# A nanobody against a plasmid stabilization system protein

Target, plasmid stabilization system protein: MSRTILLEKHALKFLEKLDKDTACRIVEKLERLENDSIPPDARKLISLKQSSYRIRVGDYRILYRIEKDSIVVFSINKRSVVYKR

Starting nanobody, numbered sequentially along the chain: QVQLVESGGGLVQAGGSLRLSCAASGYTSDIIGVGWFRQAPGKEREGVAAMSLRSNFKLYADSVKGRFTISRDKGKNTVYLQMDSLKPEDTATYYCAALSGVLFERYVDHWGQGTQVTVSS

The two are predicted to dock like this:
């Protein structure tokens, strides 16, 4: 049984700002979480509540938590470019 | 042309339920989903739920967690929003929208005319 994908307001607003192709790739990654909530590329976020994970799409990080019946995406952000130093 | 007709709105007491319907026709090849949006007086329109026309994938705003369910008729020409445990803050005009590209307001290709939902305390 798959879990419902929920997007918190900040994650929704972030996706709205992205170009169509990038937003589409992120949504496709979220679709895969519905049936595989901890894919091979997920990293556990130890400093947060249990069942919180990070996945990536290109330079973007997607942070989510797993609840009984849902996956809640609470942050989407762009990784800082190291070369700016 | 895409045509979207919402129905099922009305007045309901807090804790009650309503089921909104969106009858759709004329989808073009670039329409990938249907969404429900709402706008309360004095507020910006916000997304509530969306679903893919090509799969069973669904997205919800966290504010409706566990209370609202988007679904689709077996014939695939009607999309529903089942709204349970309604609260006064759910009072708004609800719009059905045809979505292209991605499942967000920025990519709405067509809007319905809206149906009013009023939840009294």
């Amino acid at each position: 049984m798959s879990r419902t994908i929920l997007l918190e307001k900040h994650a929704l607003k972030f996706l709205e700002k992205l170009d169509k192709d990038t937003a589409c790739r992120i949504v496709e990654k979220l679709e895969r979480l519905e049936n595989d909530s901890i894919p091979p590329d997920a990293r556990k976020l130890i400093s947060l509540k249990q069942s919180s994970y990070r996945i990536r799409v290109g330079d973007y990080r997607i942070l989510y938590r797993i609840e009984k019946d849902s996956i809640v995406v609470f942050s989407i952000n762009k990784r800082s470019v190291v070369y700016k130093r | 042309q895409v045509q979207l007709v919402e129905s099922g709105g009305g007045l309901v007491q807090a804790g009650g339920s309503l089921r909104l319907s969106c009858a759709a026709s004329g989808y073009t090849s670039d329409i990938i989903g249907v969404g429900w949006f709402r706008q309360a007086p004095g507020k910006e329109r916000e997304g509530v739920a969306a679903m893919s026309l090509r799969s069973n994938f669904k997205l919800y705003a966290d504010s409706v967690k566990g209370r609202f369910t988007i679904s689709r008729d077996k014939g695939k020409n009607t999309v529903y929003l089942q709204m349970d445990s309604l609260k006064p803050e759910d009072t708004a005009t609800y719009y059905c929208a045809a979505l292209s590209g991605v499942l967000f307001e920025r990519y709405v290709d067509h809007w319905g005319q809206g149906t009013q939902v009023t939840v009294s305390s």

All structures and binding effects here were computed rather than measured, and experiments might show otherwise.

## 1. L103D

With L103D in CDR3, the binder was expected to bind less tightly than the starting design, which remained the baseline. The leucine had made no steady target contact, yet the aspartate variant could not be placed reliably. Lost contacts therefore did not explain the result, though a charge may have been unwelcome here.

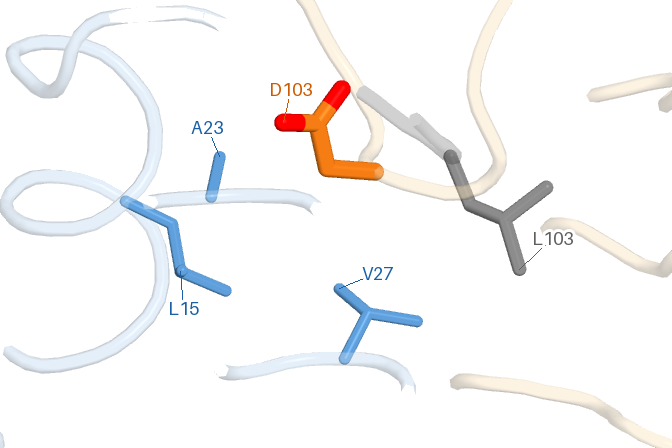
L103D near target L15, A23 and V27, with the old side chain gray, the new one orange and target residues blue. Each close-up shows one of several predicted models, with close polar atoms joined by dashes; the text goes by what most predictions agree on, which may be fewer bonds.

## 2. G101V

When G101V in CDR3 was modeled, the stability of the complex was essentially unaffected. Glycine had only grazed target K20 and C24, whereas valine packed against both and against A23. The added contact brought no evident benefit, and glycine stayed.

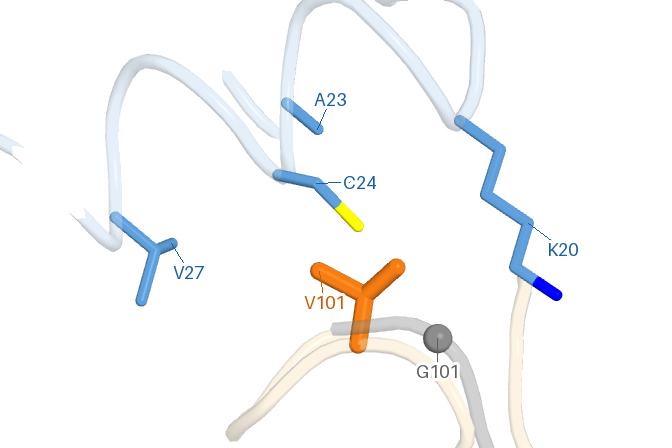
G101V beside target K20, A23, C24 and V27.

## 3. S55L

The model indicated that S55L in CDR2 weakened the interface. Serine had formed a hydrogen bond to target E31, which a leucine side chain cannot do, and no dependable pose emerged. Leaving the carboxylate without this partner was a plausible cause, and the replacement was dropped.

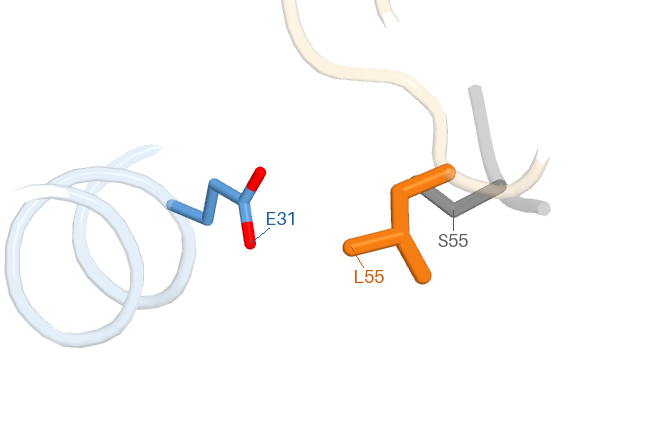
S55L beside target E31.

## 4. S55R, F104L and R106N

The candidate combining S55R in CDR2 with F104L and R106N in CDR3 was predicted to bind about as well as the baseline. Arginine turned the hydrogen bond with target E31 into a salt bridge. However, L104 kept only L15 of the phenylalanine's target partners, losing L7, L12 and V27. N106 bonded to the target backbone at E16 alone, where arginine had also reached K17 and L18.

Binder E105 also came near the like-charged target E16, and binder F57 lost target I5. Gains and losses may have canceled, and none of the replacements was kept.

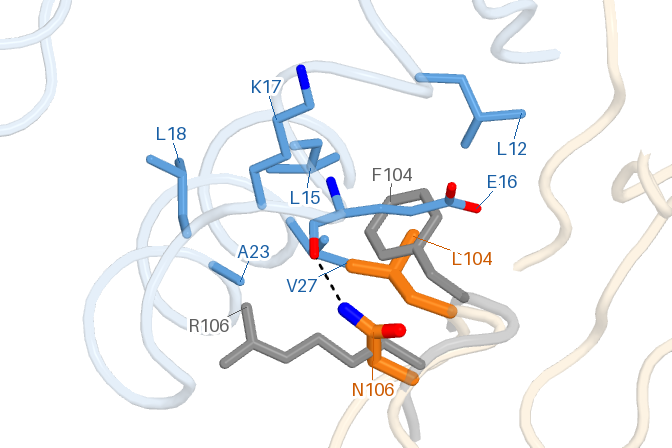
F104L and R106N with target L12, L15, E16, K17, L18, A23 and V27.

## 5. K58W, G101E and F104Y

Together, K58W in CDR2 and G101E and F104Y in CDR3 impaired predicted binding. Binder K58 had lain lightly against target I5 and E34, G101 had skimmed K20 and C24, and F104 had packed among hydrophobic side chains. The candidate introduced bulk, a negative charge and a hydroxyl at once. Its pose was too uncertain to single out a cause, and the baseline stood.

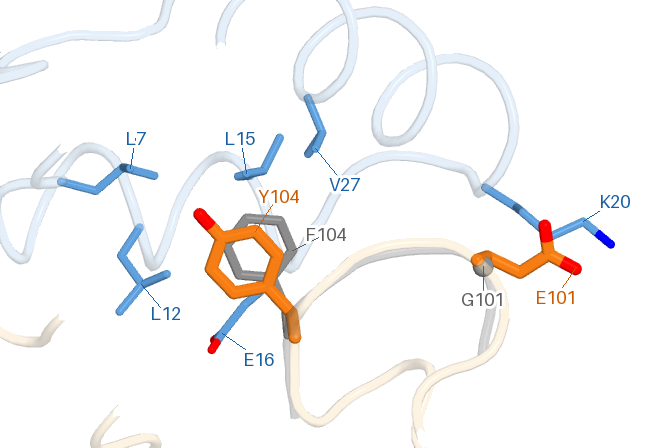
F104Y and G101E with target L7, L12, L15, E16, K20 and V27.

## 6. F57L, K58L and S100T

Once F57L and K58L in CDR2 and S100T in CDR3 were made, the binder was expected to grip the target more tightly, and this candidate became the baseline. The pose shifted. L57 kept target I5 and E31 but gave up L30 and E34. L58, unlike the loosely engaged lysine, packed on target T4 and L6 and formed a backbone hydrogen bond with I5, taking over the T4 and I5 contacts of binder Y60. T100, like the serine, only brushed target K20.

Binder L59 lost target I5, while binder S52 gained a hydrogen bond and R54 a salt bridge to target E31. The new register along the target strand and the fuller pairing of E31 probably helped, but no single replacement could be credited.

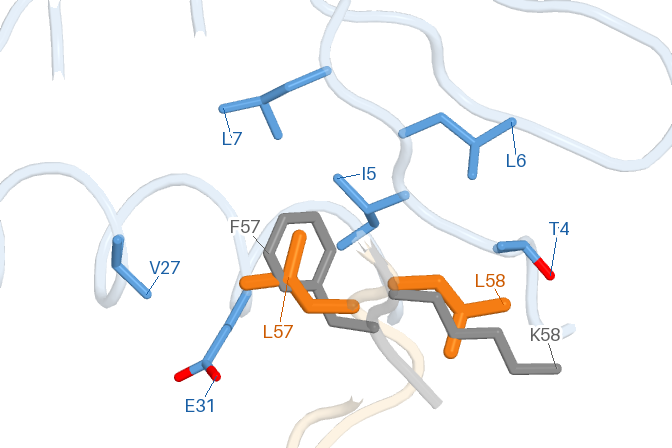
F57L and K58L with target T4, I5, L6, L7, V27 and E31, the old binder laid onto the new pose.

## 7. F104Q

With F104Q in CDR3, the binder was expected to bind more tightly, and the replacement was carried forward. In the shifted pose, phenylalanine had packed on target L12, L15 and E16. Glutamine gave up the leucines but both packed on E16 and hydrogen-bonded to it. An amide donor apparently suited this acidic spot better than an aromatic ring.

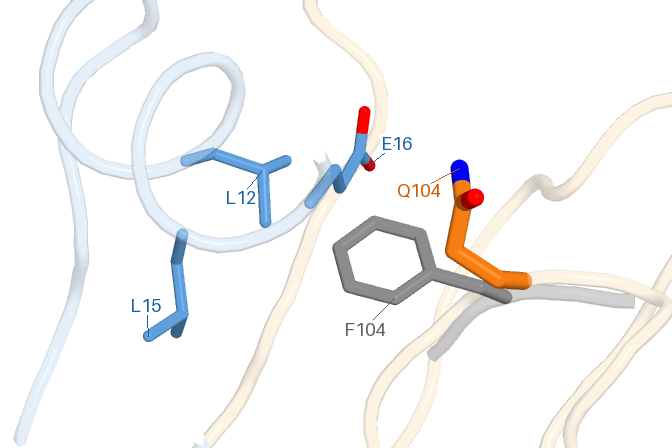
F104Q with target L12, L15 and E16.

## 8. G33F

When G33F in CDR1 was modeled, the complex was greatly stabilized, giving a new baseline. Glycine had made no steady contact, whereas the phenyl ring packed on V27 in a target helix. Covering that hydrophobic side chain seemingly far outweighed the loss of a hydrogen bond between binder N56 and target S2.

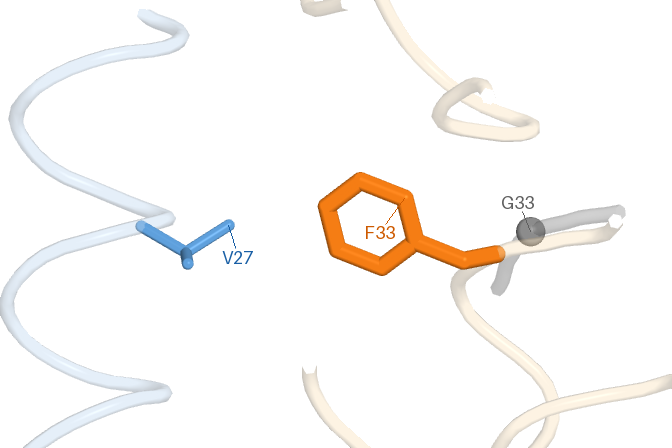
G33F beside target V27.

## 9. Q104Y

According to the model, Q104Y in CDR3 weakened the interface. Tyrosine still packed on target E16 but lost the hydrogen bond to it. Its hydroxyl could donate such a bond in principle, but the long, rigid side chain presumably placed it poorly. Glutamine was retained.

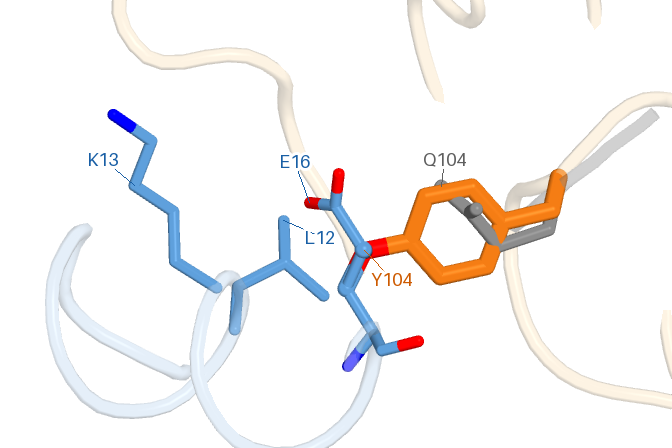
Q104Y with target L12, K13 and E16.

## 10. F33Y, S55Q and L58N

The candidate bearing F33Y in CDR1 and S55Q and L58N in CDR2 was predicted to bind far more weakly than the baseline, and was set aside. Binder F33 had covered target V27, S55 had bonded to E31, and L58 had lain along T4, I5 and L6. Adding polarity at two hydrophobic contacts, or lengthening the serine, could each have been costly. Without a trustworthy pose or separate variants, the effects could not be disentangled.

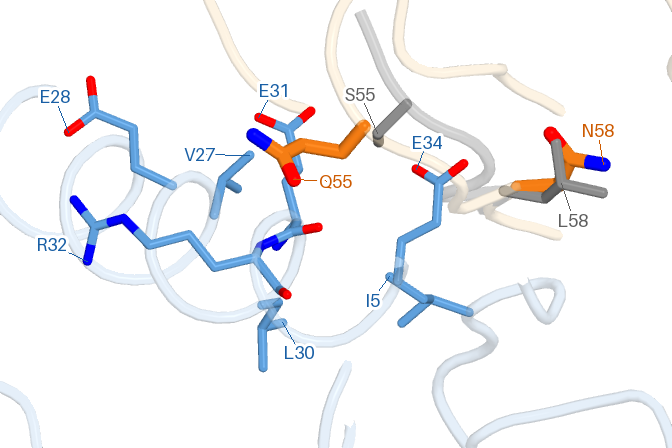
S55Q and L58N with target I5, V27, E28, L30, E31, R32 and E34, the variant laid onto the earlier design's pose.

## 11. N56H

The replacement N56H in CDR2 hardly moved predicted binding. Histidine reproduced the asparagine's backbone pairing with target I5, along with its hydrogen bonds and packing at E34. Either polar side chain appeared adequate, and the baseline kept asparagine.

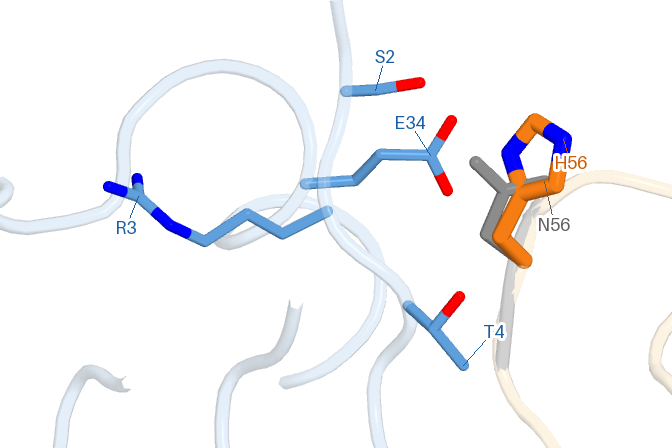
N56H with target S2, R3, T4 and E34.

## 12. Q104F

Once Q104F restored the original CDR3 residue, the binder was expected to grip more loosely. The ring packed on target L12 and E16 but could not hydrogen-bond to the glutamate. As with tyrosine, aromatic packing seemed a poor exchange for that bond, so glutamine stayed.

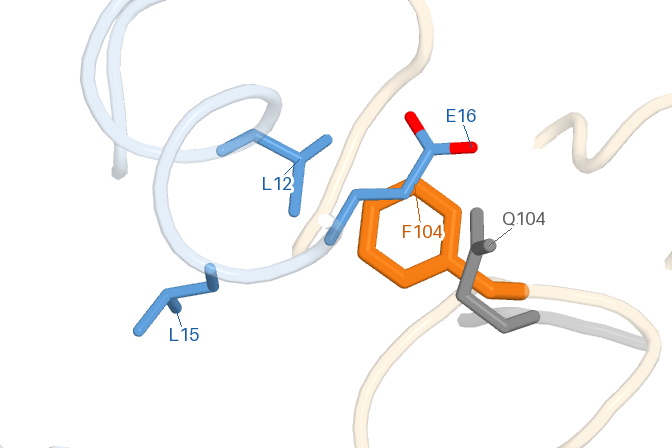
Q104F with target L12, L15 and E16.

## 13. L103F

With L103F in CDR3, the binder was expected to bind about as tightly as before. Leucine had made only glancing contact with target E16, while phenylalanine packed on L12. Meanwhile binder V102 lost E16, and the hydrogen bond from binder Q104 moved to that residue's backbone. The trade looked roughly even and was not adopted.

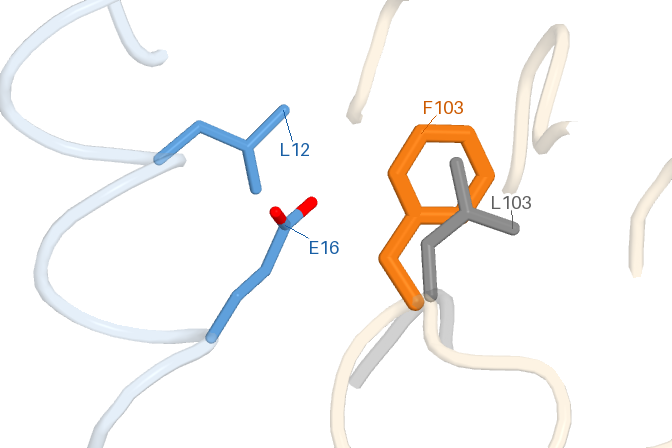
L103F with target L12 and E16.

## 14. L103K

When L103K in CDR3 was modeled, the complex was severely destabilized, and leucine was kept. Lysine found no steady partner, although leucine had lain near the acidic target E16. The pose shifted, with binder R54 reaching target E28 and binder L99 and Y107 reaching C24. The binder lost the bonds from N56 and K65 to the target backbone at I5 and L7, and the packing of L58 on L6. Loosening along the strand probably outweighed the new contacts.

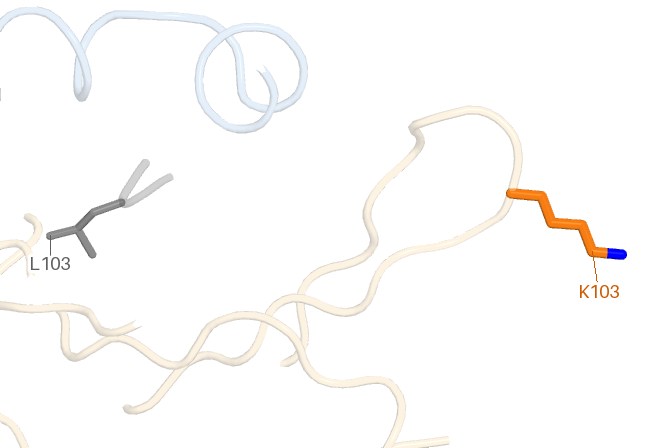
L103K, with the old binder laid onto the new pose and no target residue close enough to be drawn.

## 15. L103R

The model indicated that L103R greatly weakened the interface, so the baseline held. Arginine likewise made no steady contact, and the pose moved. New contacts from binder G47, K65 and L99 came at the expense of those from N56, L58 and L59 to target I5, L6 and L12. All three charged residues tried at position 103 had fared worse, suggesting that a nonpolar side chain supported the loop or its placement.

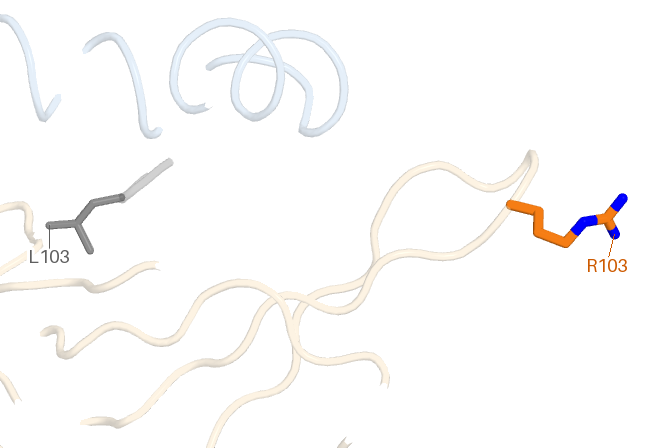
L103R, with the old binder laid onto the new pose and no target residue near enough to appear.

## 16. L57F

The L57F candidate, which reverted this CDR2 position, was predicted to bind more weakly than the baseline. Phenylalanine added target L7, V27 and L30 to the leucine's contacts with I5 and E31, but binder L59 lost target L12. The larger ring may have crowded its neighbors. Despite touching more of the target, it was not kept.

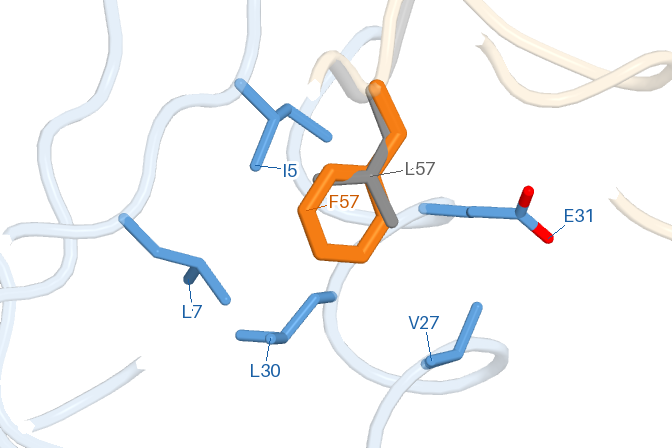
L57F with target I5, L7, V27, L30 and E31.

## What the target favors

The best design carried G33F, F57L, K58L, S100T and F104Q. It had a confidently modeled interface and was predicted to bind far better than the start.

Final nanobody: QVQLVESGGGLVQAGGSLRLSCAASGYTSDIIFVGWFRQAPGKEREGVAAMSLRSNLLLYADSVKGRFTISRDKGKNTVYLQMDSLKPEDTATYYCAALTGVLQERYVDHWGQGTQVTVSS

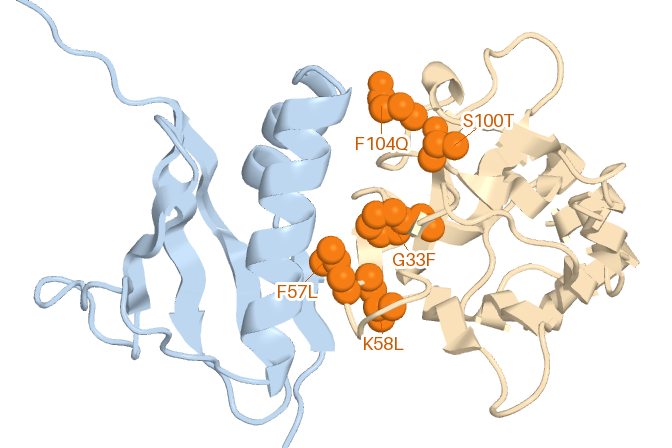
The whole final complex, with the target pale blue, the binder pale orange and the side chains that differ from the start as orange spheres.

The predictions favored a CDR2 laid along the target's T4–L7 strand, with backbone bonds from binder positions 56 and 58 to I5 and leucines at 57 to 59 supplying the packing. On the target helices, they favored phenylalanine at binder position 33 over V27, the largest single gain, and glutamine at 104 donating a hydrogen bond to E16. Polar partners met the other glutamates: binder S52, R54 and S55 at E31, and asparagine or histidine at 56 at E34. Binder T100, R106 and Y107 completed the interface along target E16–K20.

The predictions disfavored charge at binder position 103, leucine at 55 and, in the final pose, aromatic rings at 104 or phenylalanine at 57. Extra packing at 101 or 103 offered no clear advantage. Overall, they favored covering the target's hydrophobic surface and pairing its glutamates while leaving the strand contacts undisturbed.